Client: My target is a bacterial NUDIX domain-containing protein, or possibly one domain of it: MDRHTHLGVYGLVQWQHKVLLIHKARGAYEGQWDLPGGRLEFGEKPEAALHREIEEETGLTDVQAIIHSTESNVVHWVHQGKPEEMHHIGILYHVYLKSDSQANEIRKEPDGEDSLGADWFTLEQVRHLSLTPFASHMIHGRS

My starting design is a 65-residue minibinder: QSEPEFETVEEVREAIRSGNFEFTDENHLQLLRLLLANAEAEGDEMSVEVFEFLIEQLEEEMAEQ

Computed backbone of the complex, before any changes:
């Protein structure tokens, strides 16, 4: 049993009653919809990591982020035929756009890595999606 | 120094929703301190460590200005 800790930063981006989600291409959450975000790299400040991941996965720049909460789970999954456990720690942010035009400028295409693409969803549409734990927490927790 | 503008996380979240929250380092630091206090009261040691780290990072950035 391989065990490891993963610390990441994630942002709930909201615009006009919609939320921005990315479709996971691989990993423990493959096929689910997640908040934009990812791993905090060695030596990287958390807000810098958040802005980097948001730009990489969605194309958005020049956004306003504010800390919301922290969450963690232990995820049990099978990787290459072997059981693994991941202690997934997330620093969760709310992220606000500064103008209407930013919402139309997102990059919806796959990034060739961990994302199959980004899109906007209304809360009604979200009810029909399989959400990662962090996305579910931020959208349904309402804290 | 100044009096804290917000006494609870809920007050900050309401200010954000109503457009009455100014996004300054000082207000962000105040929010982090409130989150830390909640984590301490709940005995959530992992969140305490994370919020202490975030506060240290923000204070270092503020001191460099």
């Amino acid at each position: 049993m391989d065990r490891h800790t993963h610390l990441g930063v994630y942002g709930l981006v909201q615009w006009q009653h919609k939320v921005l989600l990315i479709h996971k291409a691989r990993g423990a959450y493959e096929g689910q919809w997640d908040l934009p975000g990812g791993r905090l790299e060695f030596g990287e400040k958390p807000e810098a990591a958040l802005h980097r991941e948001i730009e990489e996965e969605t194309g958005l720049t020049d956004v306003q982020a504010i800390i919301h909460s922290t969450e963690s789970n232990v995820v049990h999954w099978v990787h290459q035929g072997k059981p693994e456990e991941m202690h997934h720690i997330g620093i969760l942010y709310h992220v606000y756009l500064k103008s209407d035009s930013q919402a139309n400028e997102i990059r919806k295409e796959p990034d060739g890595e961990d994302s199959l693409g980004a899109d906007w969803f209304t809360l009604e549409q979200v009810r029909h999606l399989s959400l990662t734990p962090f996305a579910s927490h931020m959208i349904h927790g309402r804290s | 120094q100044s009096e804290p503008e917000f006494e609870t996380v809920e007050e900050v979240r309401e200010a954000i929703r109503s457009g009455n929250f100014e996004f300054t380092d000082e207000n962000h630091l105040q929010l982090l301190r409130l989150l830390l206090a909640n984590a301490e009261a709940e005995g959530d040691e992992m969140s305490v460590e994370v919020f202490e780290f975030l506060i240290e990072q923000l204070e270092e950035e503020m001191a460099e200005q």

Where do they meet?

Consultant: Mostly along the target's strands, around Ile66, Ile67, His68, Thr70, Ile91 and Tyr96, with Lys45, Pro46 and Glu47 alongside. The binder contributes three helices and a loop. All structures and binding effects here are computed predictions, not measurements.

Client: With the starting design as the running best, is binder Arg13 to Gln a gain, a loss or no change?

Consultant: A predicted loss. Arg13, in the first helix, hydrogen-bonds to the backbone of target His68 and rests against that residue and Ser143. Gln only grazes His68, probably because it is too short to make the same bond.

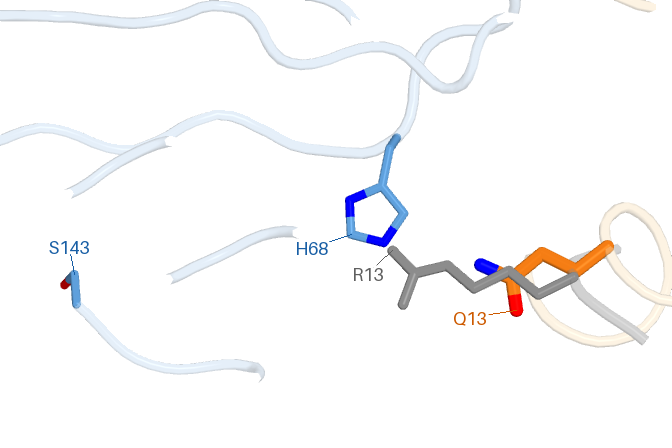
Arg13 to Gln beside target His68 and Ser143, with the old side chain gray, the new one orange and target residues blue. These views use one predicted model apiece and draw its polar contacts as dashes; only those that persist from model to model count as bonds in the text.

Client: Up, down or flat for Arg13 to Ile?

Consultant: Sharply down, in the prediction. The complex has no reliable modelled arrangement, so there are no new contacts to read. Ile has no side-chain donor for the target's His68 backbone, which may explain the drop.

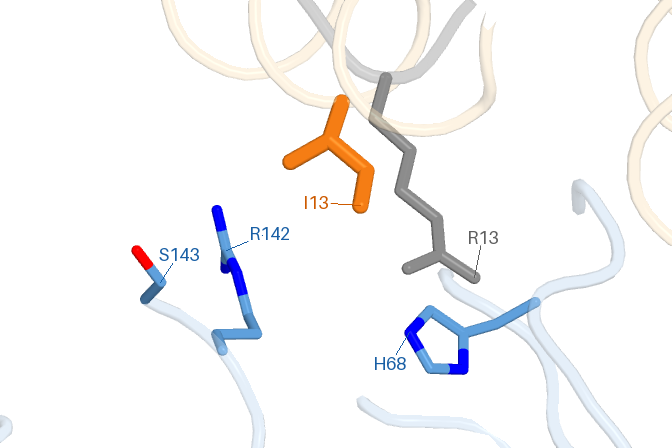
Arg13 to Ile beside target His68, Arg142 and Ser143.

Client: How does binding shift, if at all, with Leu35 to Thr?

Consultant: It is predicted to shift far downward. Leu35, in the second helix, lies against target Ile67. With Thr, the binder's placement becomes uncertain. A shorter, more polar side chain presumably covers that hydrophobic residue poorly, and Thr is also less suited to a helix.

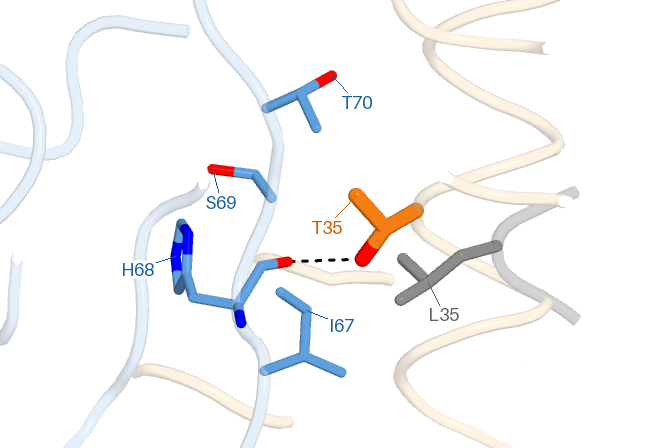
Leu35 to Thr beside target Ile67, His68, Ser69 and Thr70.

Client: Is Arg13 to Thr expected to increase affinity?

Consultant: No, a large decrease is expected, again without a dependable docked structure. Thr can donate a hydrogen bond, but probably cannot reach the target's His68 backbone as Arg does. Polarity alone seems insufficient.

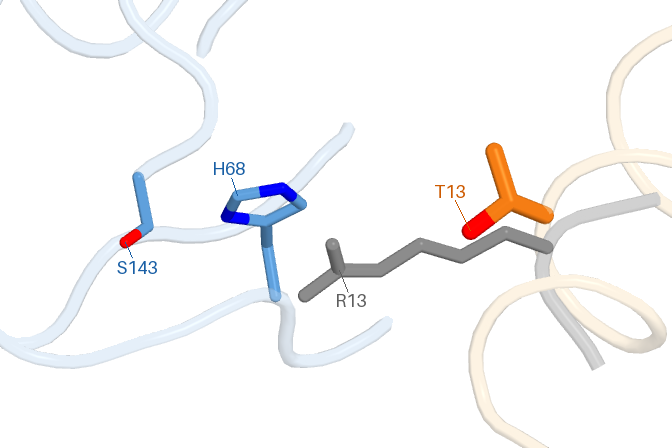
Arg13 to Thr beside target His68 and Ser143.

Client: Is Leu54 to Gln enhancing, neutral or detrimental?

Consultant: Strongly detrimental to predicted affinity. Leu54, in the third helix, nestles among target Pro46, Ile67 and Ile91. The variant's position cannot be trusted, but burying a polar amide among those nonpolar side chains would likely be costly.

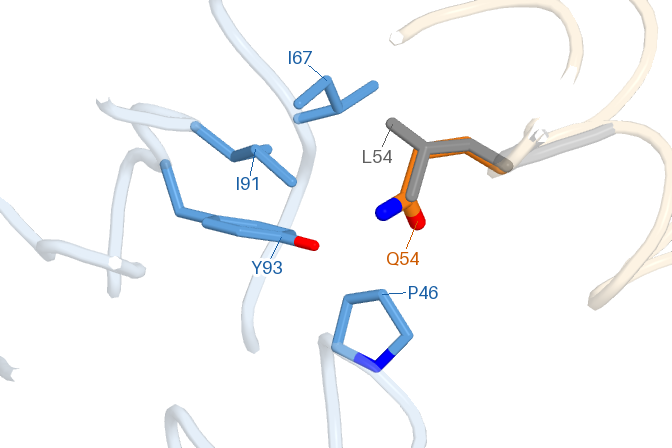
Leu54 to Gln, laid onto the earlier design's pose, beside target Pro46, Ile67, Ile91 and Tyr93.

Client: Does the His28 to Arg variant bind more tightly than the running best?

Consultant: Yes, it is predicted to bind more tightly. His28, in the second helix, simply leans on target Ile66. Arg forms a salt bridge with target Glu47 and hydrogen-bonds to Gln64 and the Ala65 backbone. Its length and charged tip appear to suit these polar partners. Elsewhere, binder Phe51 picks up target Ile67, and binder Glu60 pairs with target Lys45. This variant becomes the running best.

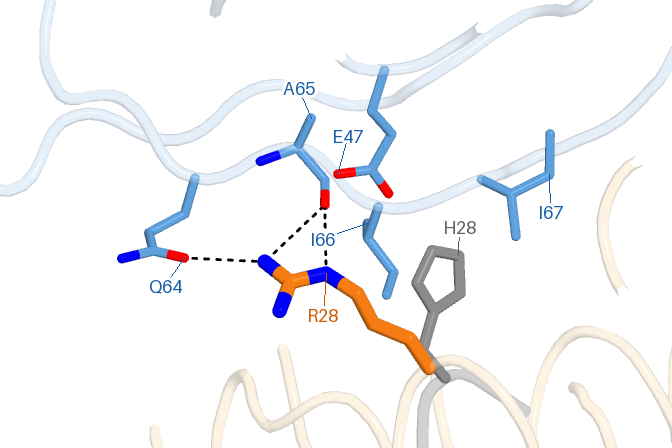
His28 to Arg beside target Glu47, Gln64, Ala65, Ile66 and Ile67.

Client: Gain, loss or no change from Arg13 to Asp?

Consultant: A large predicted loss. In the running best, Arg13 hydrogen-bonds to both the backbone and side chain of target His68. Asp keeps no lasting contact with the target, consistent with its short reach and lack of a donor.

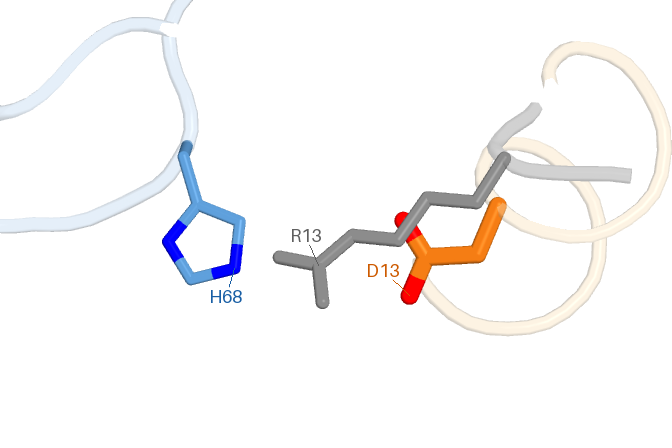
Arg13 to Asp beside target His68.

Client: Is binding up, down or flat with Leu31 to Met?

Consultant: About flat, as modelled. Both side chains reach from the second helix to target Ile66 and Ile67, so one flexible hydrophobic residue seems to stand in for the other. Nearby contacts reshuffle, with binder Arg28 losing its bond to target Gln64 but touching Ile66. The running best keeps Leu31.

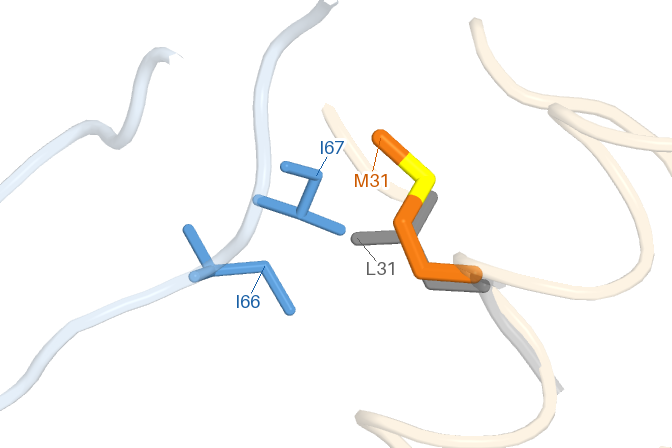
Leu31 to Met beside target Ile66 and Ile67.

Client: Which way, if any, does Glu61 to Phe move binding?

Consultant: Downward, by prediction. Glu61, late in the third helix, lies against target Lys45, whereas Phe finds no stable partner. Binder Phe51 and Leu54 also lose touch with target Ile67. Although Glu61 makes no salt bridge in the running best, its negative charge may still help near that lysine.

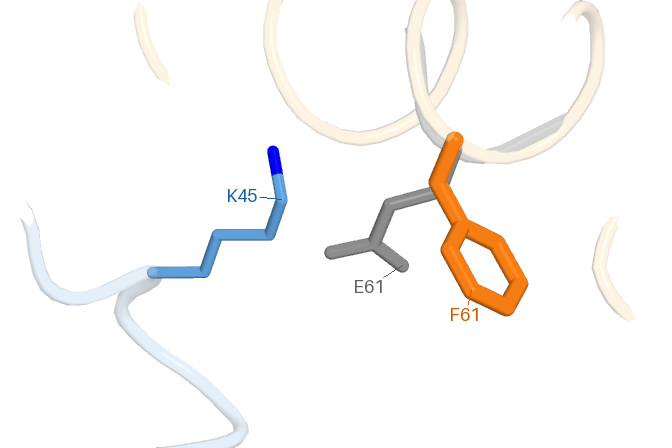
Glu61 to Phe beside target Lys45.

Client: Should I expect Ile16 to Tyr to raise affinity?

Consultant: No, expect a steep decrease. Ile16, in the first helix, meets target Ile66 and Tyr96. Tyr keeps both and adds a hydrogen bond to target His94, but binder Phe51 and Leu54 come away from target Ile67. The bulky ring may disturb how the whole binder sits.

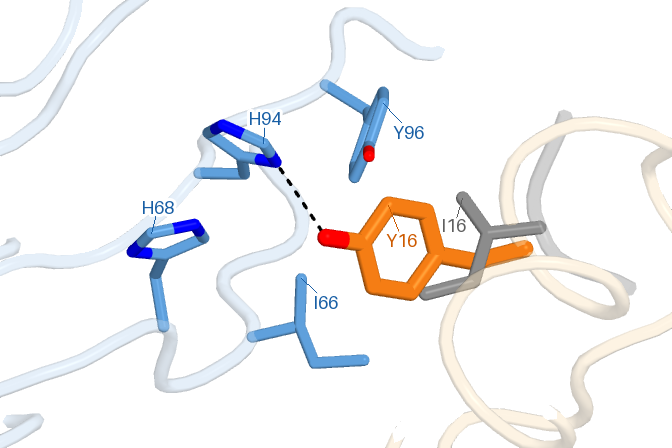
Ile16 to Tyr beside target Ile66, His68, His94 and Tyr96.

Client: How would you classify Met46 to Glu: enhancing, neutral or detrimental?

Consultant: Enhancing, according to the prediction. Met46, in the third helix, touches target Ser72 and Ile89. Glu stays against Ile89 and hydrogen-bonds to target Ser72 and His87. Its carbon stem seems to preserve the nonpolar contact while its carboxylate satisfies the polar neighbors. Binder Phe51 gives up target Ile67, yet this becomes the running best, carrying Arg28 and Glu46.

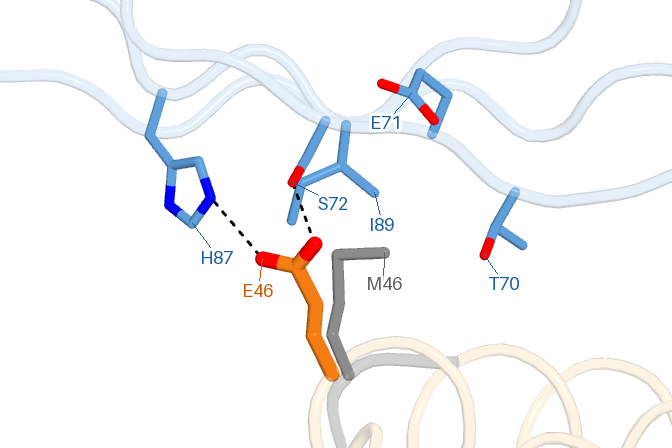
Met46 to Glu beside target Thr70, Glu71, Ser72, His87 and Ile89.

Client: On this new background, does Arg13 to Asp bind more tightly than the running best?

Consultant: No, predicted binding is weaker. The bond to the target's His68 backbone disappears, and Asp again has no consistent contact. The penalty is smaller than before, though the contacts don't show why.

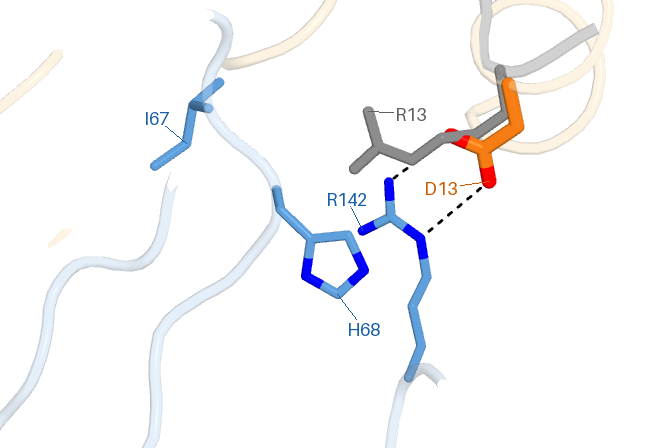
Arg13 to Asp beside target Ile67, His68 and Arg142.

Client: Is Phe53 to Arg a gain, a loss or no change?

Consultant: A heavy loss is predicted. Phe53, in the third helix, covers target Leu40 and Pro46, while Arg settles on nothing. Binder Gln57 and Glu60 lose their bonds to target Lys45, although binder Glu61 gains a salt bridge there. The likely costs are an uncovered hydrophobic patch and a positive charge near the lysine.

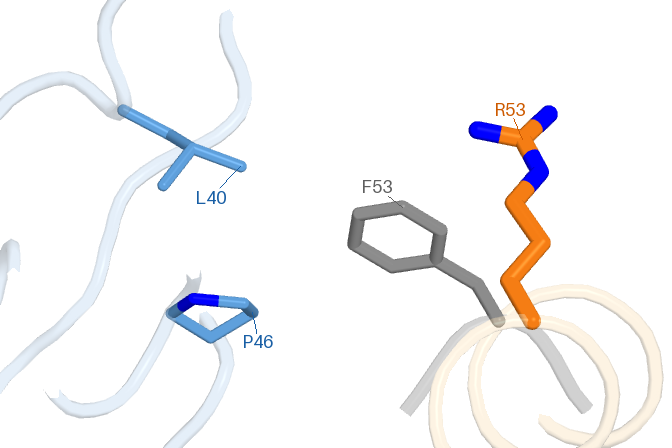
Phe53 to Arg beside target Leu40 and Pro46.

Client: And Phe23 to Val: up, down or flat?

Consultant: Essentially flat in the prediction. From the loop, Phe23 contacts target Gln64 and Tyr96. Val keeps Gln64 and trades Tyr96 for Ile66, which binder Leu31 stops touching. An aromatic ring appears dispensable here, but with no clear gain, Phe23 stays.

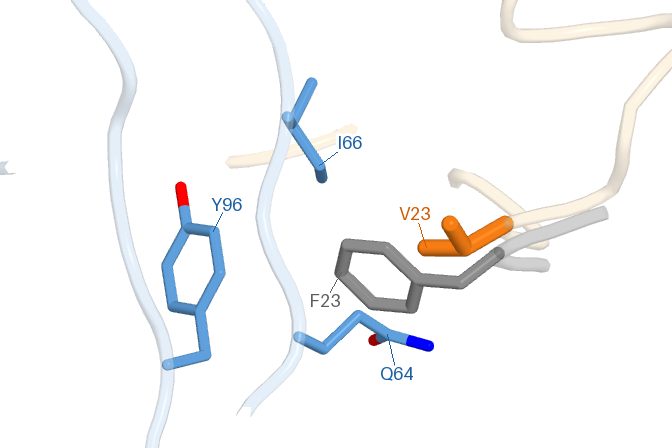
Phe23 to Val beside target Gln64, Ile66 and Tyr96.

Client: Can you tell me whether Ile16 to Val shifts binding?

Consultant: Predicted binding hardly shifts. Val, one carbon smaller, keeps target Tyr96 but no longer reaches Ile66. Taken with the Tyr round, this suggests the position tolerates slight trimming better than added bulk. The running best retains Ile16.

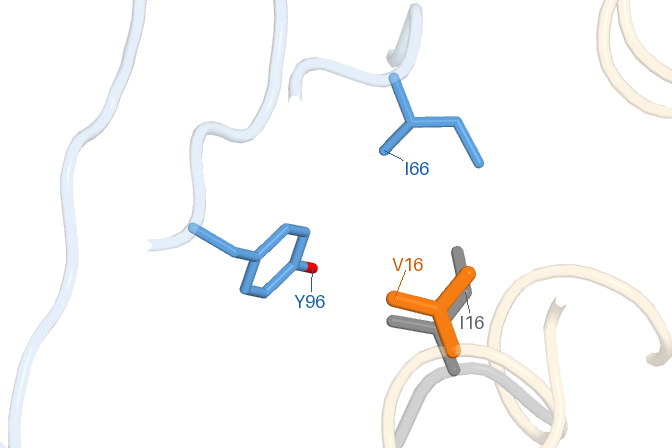
Ile16 to Val beside target Ile66 and Tyr96.

Client: Is higher affinity expected from Leu54 to Tyr?

Consultant: No, it is expected to be much lower. Tyr keeps Leu's contacts with target Pro46, Ile67 and Ile91 and adds hydrogen bonds to target Glu47 and Tyr93, while binder Gln57 loses its bond to target Lys45. The contacts alone don't explain so large a drop. Since Gln also fares badly, this pocket may need both Leu's size and its nonpolar character.

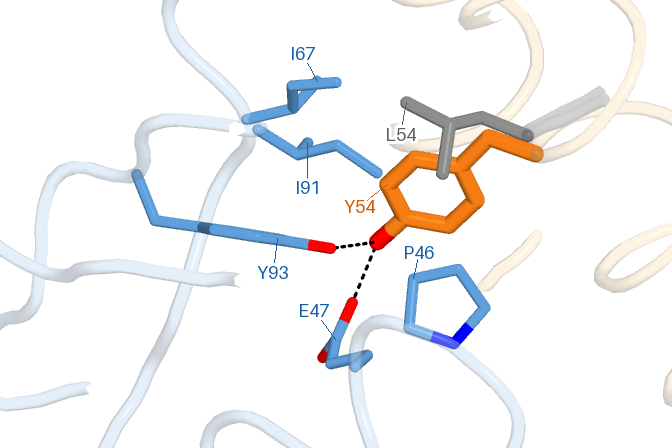
Leu54 to Tyr beside target Pro46, Glu47, Ile67, Ile91 and Tyr93.

Client: Enhancing, neutral or detrimental for Leu35 to Phe?

Consultant: Detrimental, as computed. Phe keeps Leu's contact with target Ile67 and extends to His68, but binder Phe51 loses target Ser69. The ring may crowd its neighbors. Given the Thr result too, a medium-sized hydrophobic side chain seems to fit best.

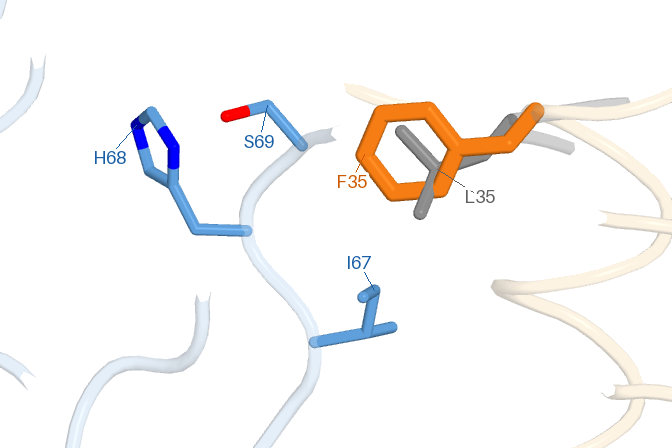
Leu35 to Phe beside target Ile67, His68 and Ser69.

Client: Which design is best overall?

Consultant: The one carrying His28 to Arg and Met46 to Glu. It is predicted to bind far better than the starting design, and its interface is modelled with confidence.

Its sequence is: QSEPEFETVEEVREAIRSGNFEFTDENRLQLLRLLLANAEAEGDEESVEVFEFLIEQLEEEMAEQ

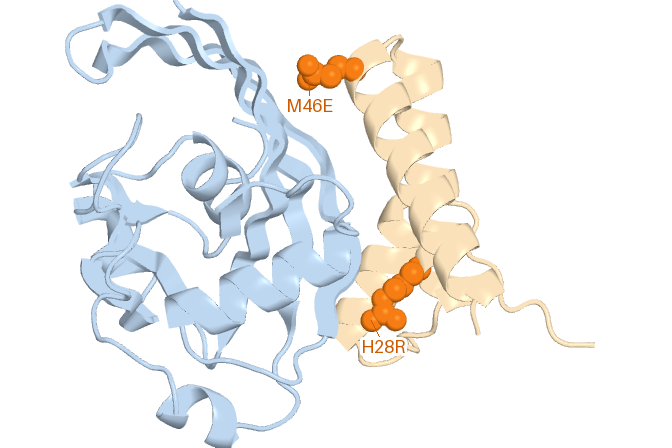
The whole final complex, with the target pale blue, the binder pale orange and the changed side chains, Arg28 and Glu46, as orange spheres.

Client: So what does this target want from a binder?

Consultant: The predictions favor a closely fitted hydrophobic center bordered by well-matched polar groups. In the center, they favor binder Leu35 against target Ile67, Leu54 among target Pro46, Ile67 and Ile91, and Phe53 over target Leu40 and Pro46. Binder positions 16, 23 and 31 have some latitude, accepting Val, Val and Met respectively, each taken singly.

Around that center, they favor binder Arg13 for the target's His68 backbone, Arg28 for target Glu47, Gln64 and Ala65, Glu46 for target Ser72 and His87, and Glu61 near target Lys45. They argue against shorter side chains at binder position 13, polar or charged replacements at 35, 53 and 54, and aromatic rings at 16, 35, 54 and 61, even where a ring adds a hydrogen bond.